The target is a PIN domain-containing protein from Mucilaginibacter.

Target sequence: MIFDTNILIYLSKYIINPQDIITTNSSISIVTKIEALGFGFKDPEEHSLLSAICNELKIISLSDHIAEETIRLRTKYKIKLPDAIIYATSVVEGLPLLTNNIADFKQLDGKVKLINPFST

Starting minibinder sequence: SIIESVRKIIRVAIRFLKGKKAGRYLYEIVQELKDSENIRKEFEEFFKEVEEEYREAKRRVEEGKATEEAKEEYGILRIAVIFLGLIAVRLKEQ

Folding the sequences together gives this model.
């Protein structure tokens, strides 16, 4: 399962329990790691918590295959670059995308199962 | 009582989060939890208590009635509950 950036934030605040959703197949895009850890935190403990959470996840690099899929999505749909990369990563890896913002992805090509951790 | 136990856990958690030698200690802790049902049961009970304390501390801070001491306890409990949660993740991984 691919996690978006907001899922990492929720884990770092124990809004979502790590033991409930993190498995051996839990993954993030390298772009998600960059966004989460590259943010200017006021609290150094929050950066450390996010880093520890990322260490429990598989980090998926931005391969040429994912880049080509990202380009395809961006030519057909009006989608922000980070969201396009995350969705393309889910397409290439054949994994569901865990996000609390289904609306950002719902209108794409339907190749990815979208899961909201706060709903049924 | 539970706050003193949490402060000890935070020292281990800080070492783990900073990538120091605490990784060896964490590996040994996880192995002990896998190898002993009694120790795993005590961990699970303690983790549940920390979760309850964290939720209560969070509620007090969000209601805006918290002292500075209560805000400090909330921060300590947040680090502890996340660290214990990451141990629980590793227990599921074998």
């Amino acid at each position: 399962m691919i996690f978006d950036t907001n899922i990492l934030i929720y884990l770092s605040k124990y809004i979502i329990n790590p033991q409930d959703i993190i498995t051996t197949n839990s993954s993030i895009s390298i772009v998600t790691k960059i966004e989460a850890l590259g943010f200017g935190f006021k609290d150094p403990e929050e950066h450390s918590l996010l880093s520890a959470i990322c260490n429990e996840l598989k980090i998926i690099s931005l391969s040429d295959h994912i880049a080509e899929e990202t380009i395809r999505l961006r030519t057909k749909y009006k989608i922000k670059l980070p969201d396009a990369i995350i969705y393309a990563t889910s397409v290439v890896e054949g994994l569901p995308l865990l996000t609390n913002n289904i609306a950002d992805f719902k209108q794409l090509d339907g190749k990815v199962k979208l899961i909201n951790p706060f709903s049924t | 009582s539970i706050i003193e136990s949490v402060r000890k856990i935070i020292r281990v958690a800080i070492r783990f989060l900073k990538g120091k030698k605490a990784g060896r200690y964490l590996y040994e802790i996880v192995q002990e939890l896998k190898d002993s049902e009694n120790i795993r049961k005590e961990f699970e009970e303690f983790f549940k208590e920390v979760e309850e304390e964290y939720r209560e501390a969070k509620r007090r801070v969000e209601e805006g009635k918290a002292t500075e001491e209560a805000k400090e306890e909330y921060g300590i409990l947040r680090i502890a509950v996340i660290f214990l949660g990451l141990i629980a993740v590793r227990l599921k991984e074998q």

All structures and outcomes here are computed predictions about the binding interface, not measurements.

## Mutant 1

For predicted binding, F16→Y + F47→L in the binder is inconsequential. F16 only grazes target A52, and tyrosine finds no steady partner. F47 rests against target Q19, which the shorter leucine hardly reaches. Elsewhere, binder E51 loses its hydrogen bond to Q19, while binder L86 gains packing against target I53 and E56, so losses and gains may cancel. The starting design remains the reference, the best design so far and the one mutated next.

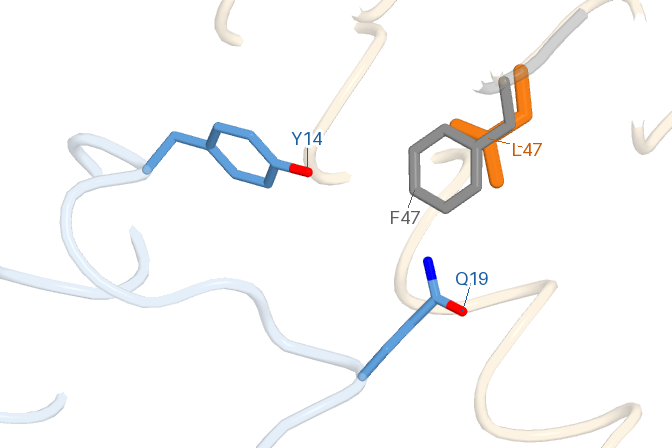
Binder F47→L beside target Y14 and Q19, with the old side chain in gray, the new one in orange and target residues in blue. Each close-up shows one of several predicted models, with close polar atoms joined by dashes; the text goes by what most predictions agree on, which may be fewer bonds.

## Mutant 2

In this model, L17→F + V89→L appears to leave the binder far worse at binding. In the reference, L17 lies against target S48 and L49, and V89 against target P18, Q19 and I22. The mutant cannot be placed reliably on the target. Both replacements are hydrophobic but larger, so crowding is a possible cause. Neither is kept.

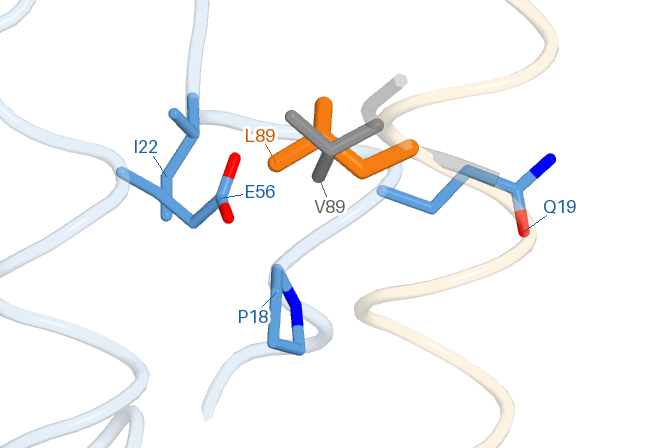
Binder V89→L near target P18, Q19, I22 and E56.

## Mutant 3

Consider L17→S + F47→W + V81→W + I82→D, which sharply worsens predicted binding. No trustworthy complex emerges, leaving only the old contacts as a guide. Binder I82 sits among target S12, Y14 and L49, where aspartate would probably shed water without finding a compensating charge. Tryptophan at binder position 81 could also crowd Y14. The four effects cannot be separated, and the reference stands.

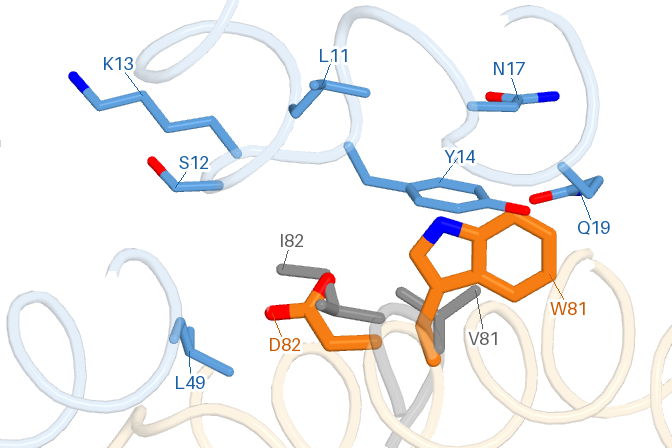
Binder I82→D + V81→W, overlaid on the reference pose near target S12, Y14 and L49.

## Mutant 4

For modelled binding, I14→L + A22→I + I82→V + K92→R is highly beneficial. V82, on binder helix 4, keeps the contacts with target S12, Y14 and L49 and adds I53. Binder L86 gains packing against target I53 and E56, and binder E51 trades its hydrogen bond to target Q19 for one to N17.

There are losses too. R92 only brushes target Q19, whose backbone K92 bonded, and binder L17 and F47 lose their packing against target S48 and Q19, respectively. The smaller valine may let helix 4 settle more closely. Binder positions 14 and 22 have no steady target contact before or after, but could act through the fold, so credit belongs to the set. This mutant becomes the reference.

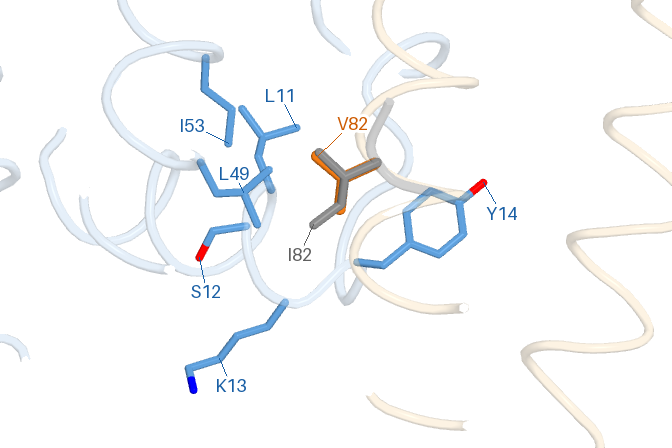
Binder I82→V among target S12, Y14, L49 and I53.

## Mutant 5

In this model, F16→Y + L86→N appears to make binding much worse. In the new reference, F16 meets target E45 and S48, and L86 spans target P18, I53 and E56. The mutant's placement is uncertain. Since F16→Y is tolerated in mutant 1, albeit with different contacts, suspicion falls on putting a polar amide against proline and isoleucine. Both mutations are dropped.

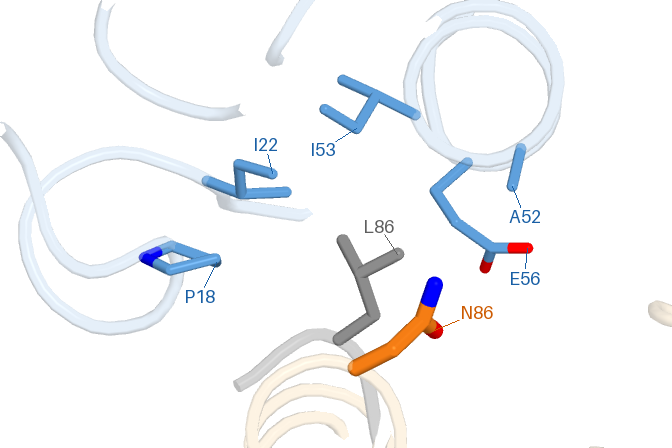
Binder L86→N, overlaid on the reference pose near target P18, I53 and E56.

## Mutant 6

Consider R15→E + I79→L + L86→H + E93→I, which greatly weakens computed binding. No dependable binding mode is found. Of the original residues, only L86 has substantial target contacts, so the more polar histidine there is a plausible cause. The charge changes at binder positions 15 and 93 may also matter. The reference is unchanged.

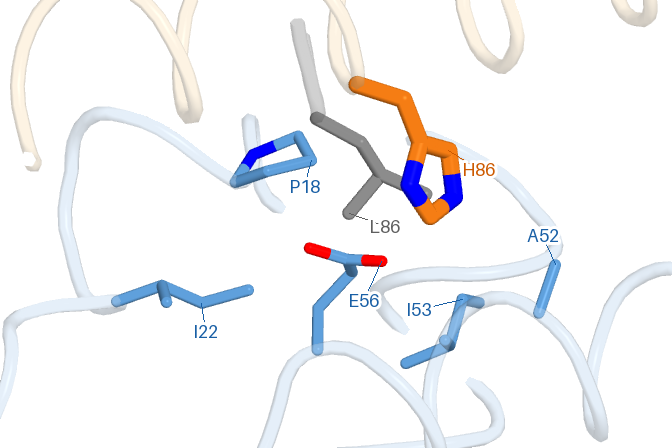
Binder L86→H, superimposed on the reference pose beside target P18, I53 and E56.

## Mutant 7

For predicted binding, F16→Y + L86→F + R90→I + R92→K is very harmful. F86 keeps leucine's partners and adds target I22, and K92 hydrogen-bonds to target Q19. However, I90 loses arginine's salt bridge to target E56 and its hydrogen bond to that residue's backbone. Y16 has no steady contact, and binder R78 loses its bond to the backbone of target S12. The extra packing apparently cannot offset these losses, and nothing is carried forward.

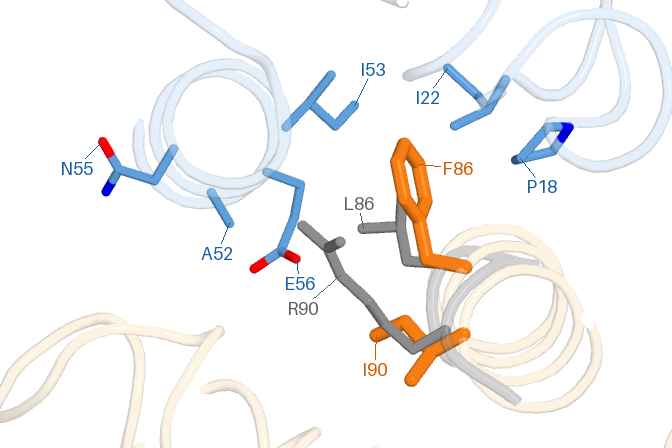
Binder L86→F + R90→I near target P18, I22, I53 and E56.

## Mutant 8

In this model, E51→P + G85→K + R90→Q + R92→Y leaves the binder far worse at binding. Its position on the target is unresolved, and several causes are plausible. Proline removes the side chain that hydrogen-bonds to target Y14 and N17 and may distort binder helix 3. Lysine needs room where G85 skims target N17, P18 and Q19, and glutamine cannot form a salt bridge with target E56. The set is discarded.

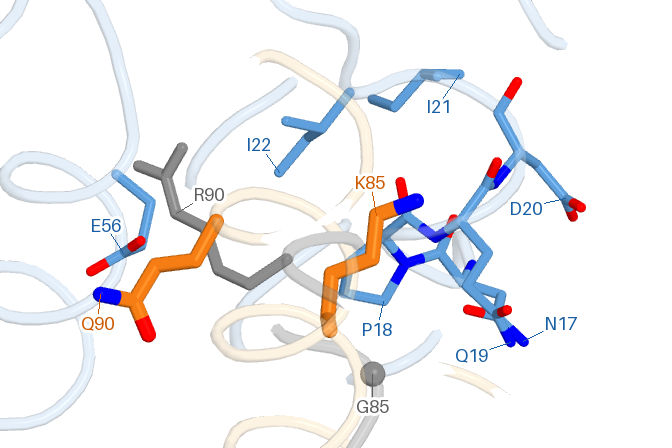
Binder G85→K + R90→Q, overlaid on the reference pose near target N17, P18, Q19 and E56.

## Mutant 9

Consider V82→E + F83→W, which is predicted to worsen binding severely. V82 contacts target S12, Y14, L49 and I53, while F83 covers target L49 and A52. The mutant yields no reliable complex. As with aspartate in mutant 3, an acid at position 82 probably suits this largely hydrophobic patch poorly, though tryptophan's bulk may contribute. The reference stays.

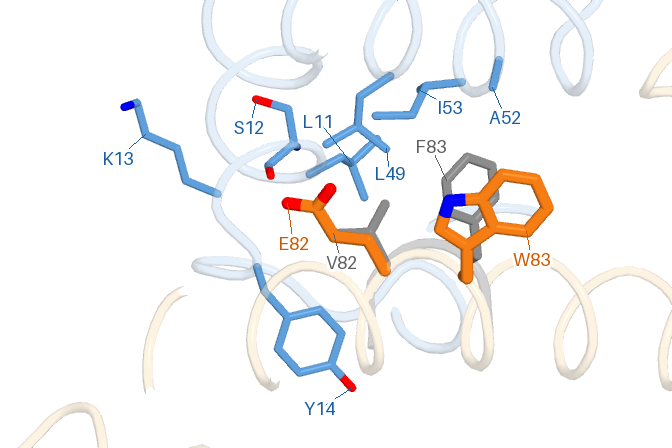
Binder V82→E + F83→W, laid over the reference pose beside target Y14, L49, A52 and I53.

## Mutant 10

For computed binding, E45→R + V81→A in the binder is beneficial. Alanine still packs against target Y14, so valine's extra methyl groups seem unnecessary, and removing them may give the ring more room. Binder F16 gains contact with target L49, while binder L86 loses target I53. Binder position 45 has no steady target contact either way, but its charge reversal could act at a distance. Both mutations enter the new reference.

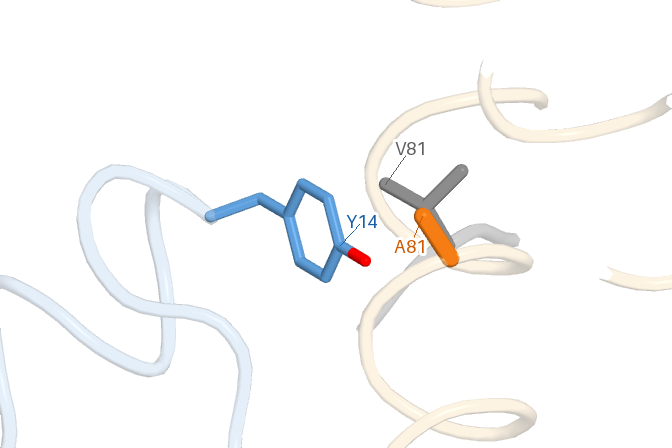
Binder V81→A against target Y14.

## Mutant 11

In this model, Y54→H + G85→S appears to leave the binder worse at binding. Histidine preserves the packing against target Y14. Serine, where glycine made only glancing contact, hydrogen-bonds to target Y14 and N17 and presses against P18. Yet binder V89 loses P18, binder F16 loses target L49, and binder R90 loses its bond to the backbone of target E56. Even a small side chain at position 85 may displace helix 4. Neither mutation is kept.

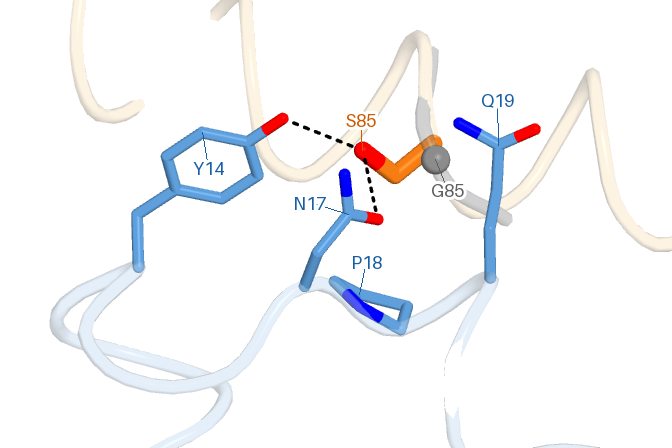
Binder G85→S beside target Y14, N17, P18 and Q19.

## Mutant 12

Consider F47→Q + R78→A + G85→S + E93→D, which greatly worsens modelled binding. R78 bonds to the backbone of target S12, lies along K13 and forms a salt bridge with E46; alanine merely grazes target K13 and Y14. Q47 and S85 gain hydrogen bonds to target Q19 and N17, respectively, but binder V89 again loses target P18. Removing arginine may explain why the drop exceeds that of mutant 11. The reference holds.

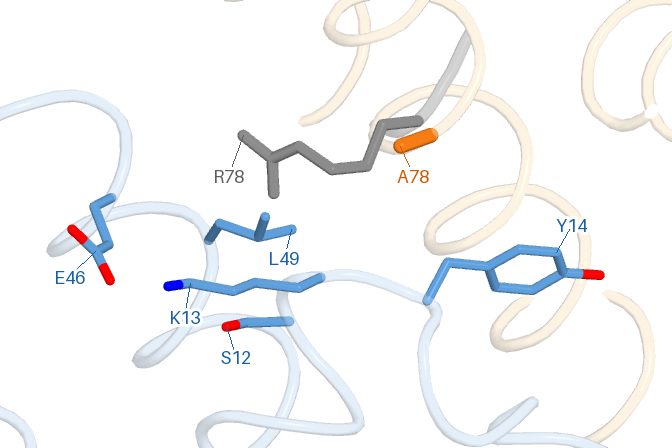
Binder R78→A near target S12, K13, Y14 and E46.

## Mutant 13

For predicted binding, R78→L + E93→F is strongly harmful. The model finds no convincing placement. E93 hardly touches target T24, which makes R78 the likelier source of the loss. Leucine offers more packing surface than alanine, but likewise cannot bond to target S12 or pair with E46. Both mutations are set aside.

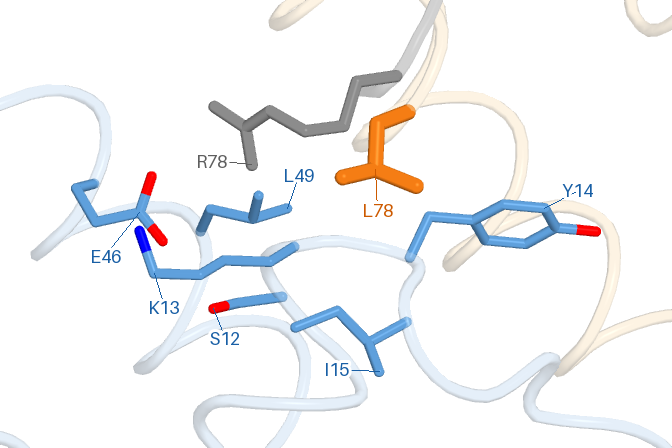
Binder R78→L, overlaid on the reference pose near target S12, K13 and E46.

## Mutant 14

In this model, V12→F + E51→Y + A81→I + R90→N appears to make binding far worse. The new contacts cannot be assigned with confidence. E51 and A81 both lie against target Y14, so enlarging them may crowd its ring, while N90 lacks the charge to pair with target E56. No single cause is isolated, and the reference remains.

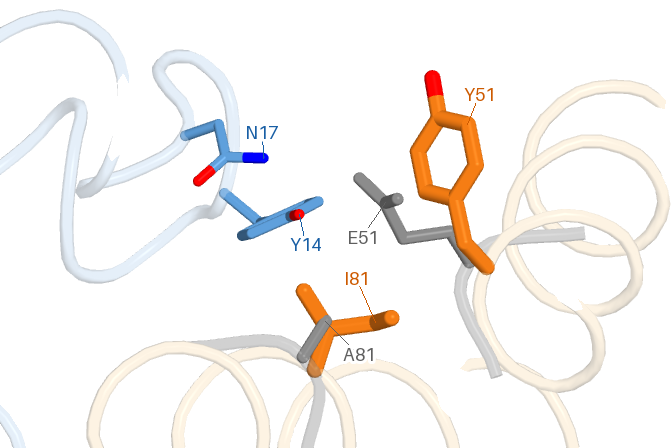
Binder E51→Y + A81→I, superimposed on the reference pose beside target Y14 and N17.

## Mutant 15

Consider G75→N + I79→K, which worsens predicted binding. Position 75 has no steady target contact in either form. K79 keeps isoleucine's packing against target E45, adds L49 and forms salt bridges with D43 and E45. Despite this and other packing gains, binder I9 loses target E56, and binder F16 loses target E45 and S48. Salt bridges near solvent often yield little net energy, perhaps too little to repay these helix 1 losses. The pair is dropped.

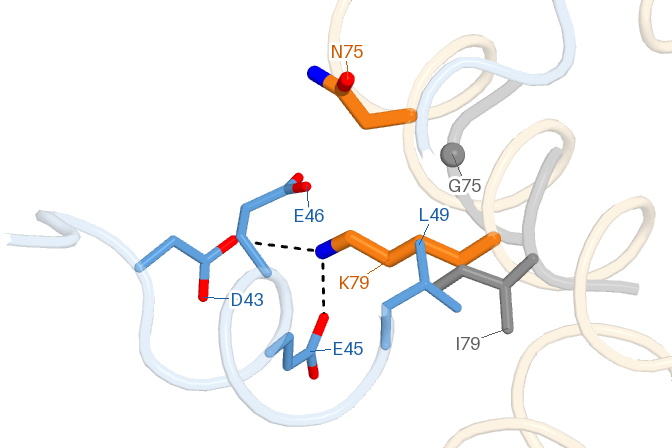
Binder I79→K + G75→N near target D43, E45, E46 and L49.

## Mutant 16

For modelled binding, G23→S + F47→Y is very harmful. Tyrosine turns phenylalanine's light contacts into hydrogen bonds with target Y14 and N17, and S23 newly brushes target N55 and E56. Binder L14 gains target E45, and binder I22 and L86 gain target A52, but binder I9 and F16 suffer the same losses as in mutant 15. The new bonds may come with a less favorable seating of the binder. Neither mutation is retained.

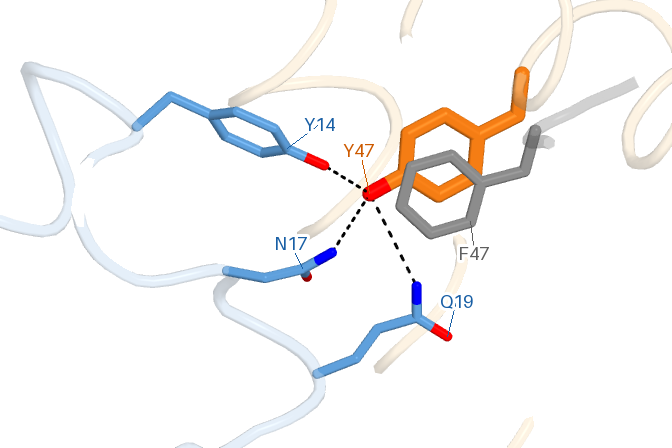
Binder F47→Y beside target Y14, N17 and Q19.

## Mutant 17

In this model, K18→S + F47→Y leaves the binder much worse at binding. Binder loop position 18 has no steady target contact before or after. Y47 hydrogen-bonds to target Y14, and the gains and losses elsewhere repeat those of mutant 16. This points to the shared tyrosine, whose hydroxyl may shift the binder, although it is never tested alone. The reference is unchanged.

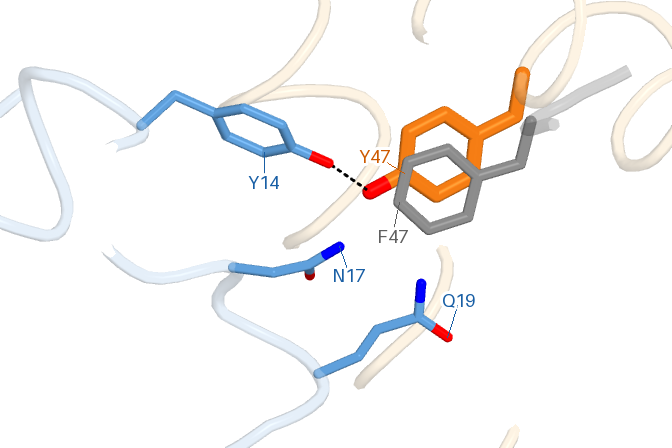
Binder F47→Y in this mutant, with target Y14, N17 and Q19.

## Mutant 18

Consider G85→S + V89→I, which is expected to weaken binding. I89 keeps valine's contacts with target P18, Q19 and I22, and S85 rests against P18. Binder I79 and L86 gain some packing, but binder I9 loses target E56. As in mutant 11, binder F16 loses target L49 and binder R90 loses its bond to the E56 backbone, again suggesting that serine acts as a wedge. The pair is not kept.

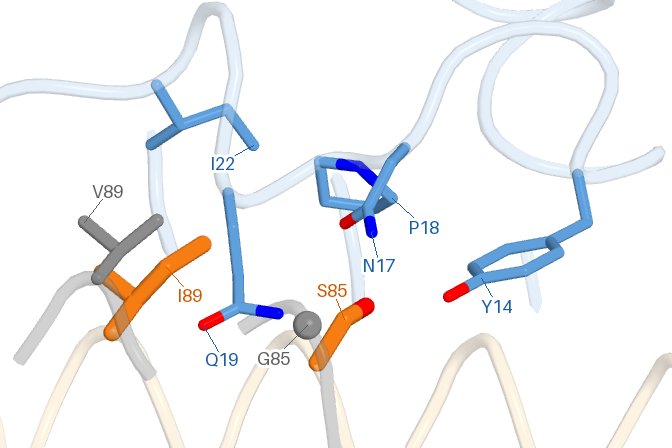
Binder V89→I + G85→S near target N17, P18, Q19 and I22.

## Mutant 19

For computed binding, F83→I + L86→H is severely harmful. The mutant has no reliable bound arrangement. Isoleucine may not cover target L49 and A52 as the F83 ring does, and histidine again brings polarity to where L86 meets target P18 and E56. Either could be responsible, and the reference stands.

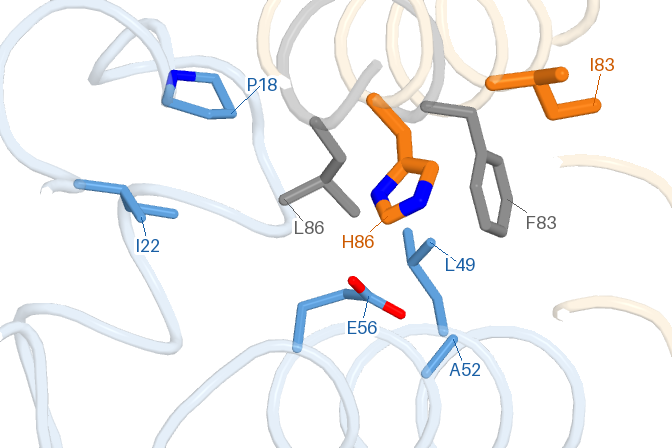
Binder L86→H + F83→I, overlaid on the reference pose near target P18, L49, A52 and E56.

## Final design

The best design overall is mutant 10, carrying I14→L + A22→I + E45→R + V81→A + I82→V + K92→R. It is predicted to bind far better than the start, and its interface is modelled with confidence.

Final sequence: SIIESVRKIIRVALRFLKGKKIGRYLYEIVQELKDSENIRKEFERFFKEVEEEYREAKRRVEEGKATEEAKEEYGILRIAAVFLGLIAVRLREQ

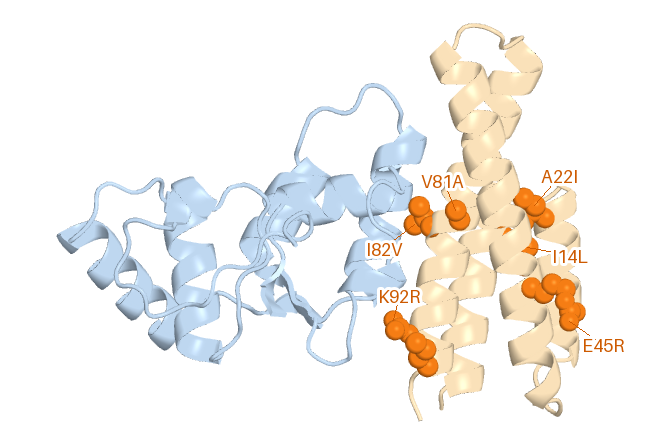
The whole final complex, with the target in pale blue, the binder in pale orange and side chains that differ from the start as orange spheres.

## What this target wants

The predictions favor a closely fitting hydrophobic face on binder helix 4: V82 against target Y14, L49 and I53, F83 over target L49 and A52, L86 against target P18 and E56, and V89 against target P18, Q19 and I22. Small residues are favored alongside, with alanine at binder position 81 and glycine at 85.

Around this face, they favor charged side chains that also hydrogen-bond: binder R78 with target S12 and E46, binder R90 with target E56, and binder E51 with target Y14 and N17. They also favor keeping binder helix 1 seated, with I9 against target E56 and F16 against target E45, S48 and L49.

Since mutations always come in groups, what to avoid is inferred. In the binder, the predictions argue against acids at 82, polar residues at 86, bulk at 81, serine or lysine at 85, tyrosine at 47, and replacing E51, R78 or R90. Several mutants gain a hydrogen bond or salt bridge and still lose predicted affinity, so a new polar contact has to be weighed against the contacts lost elsewhere.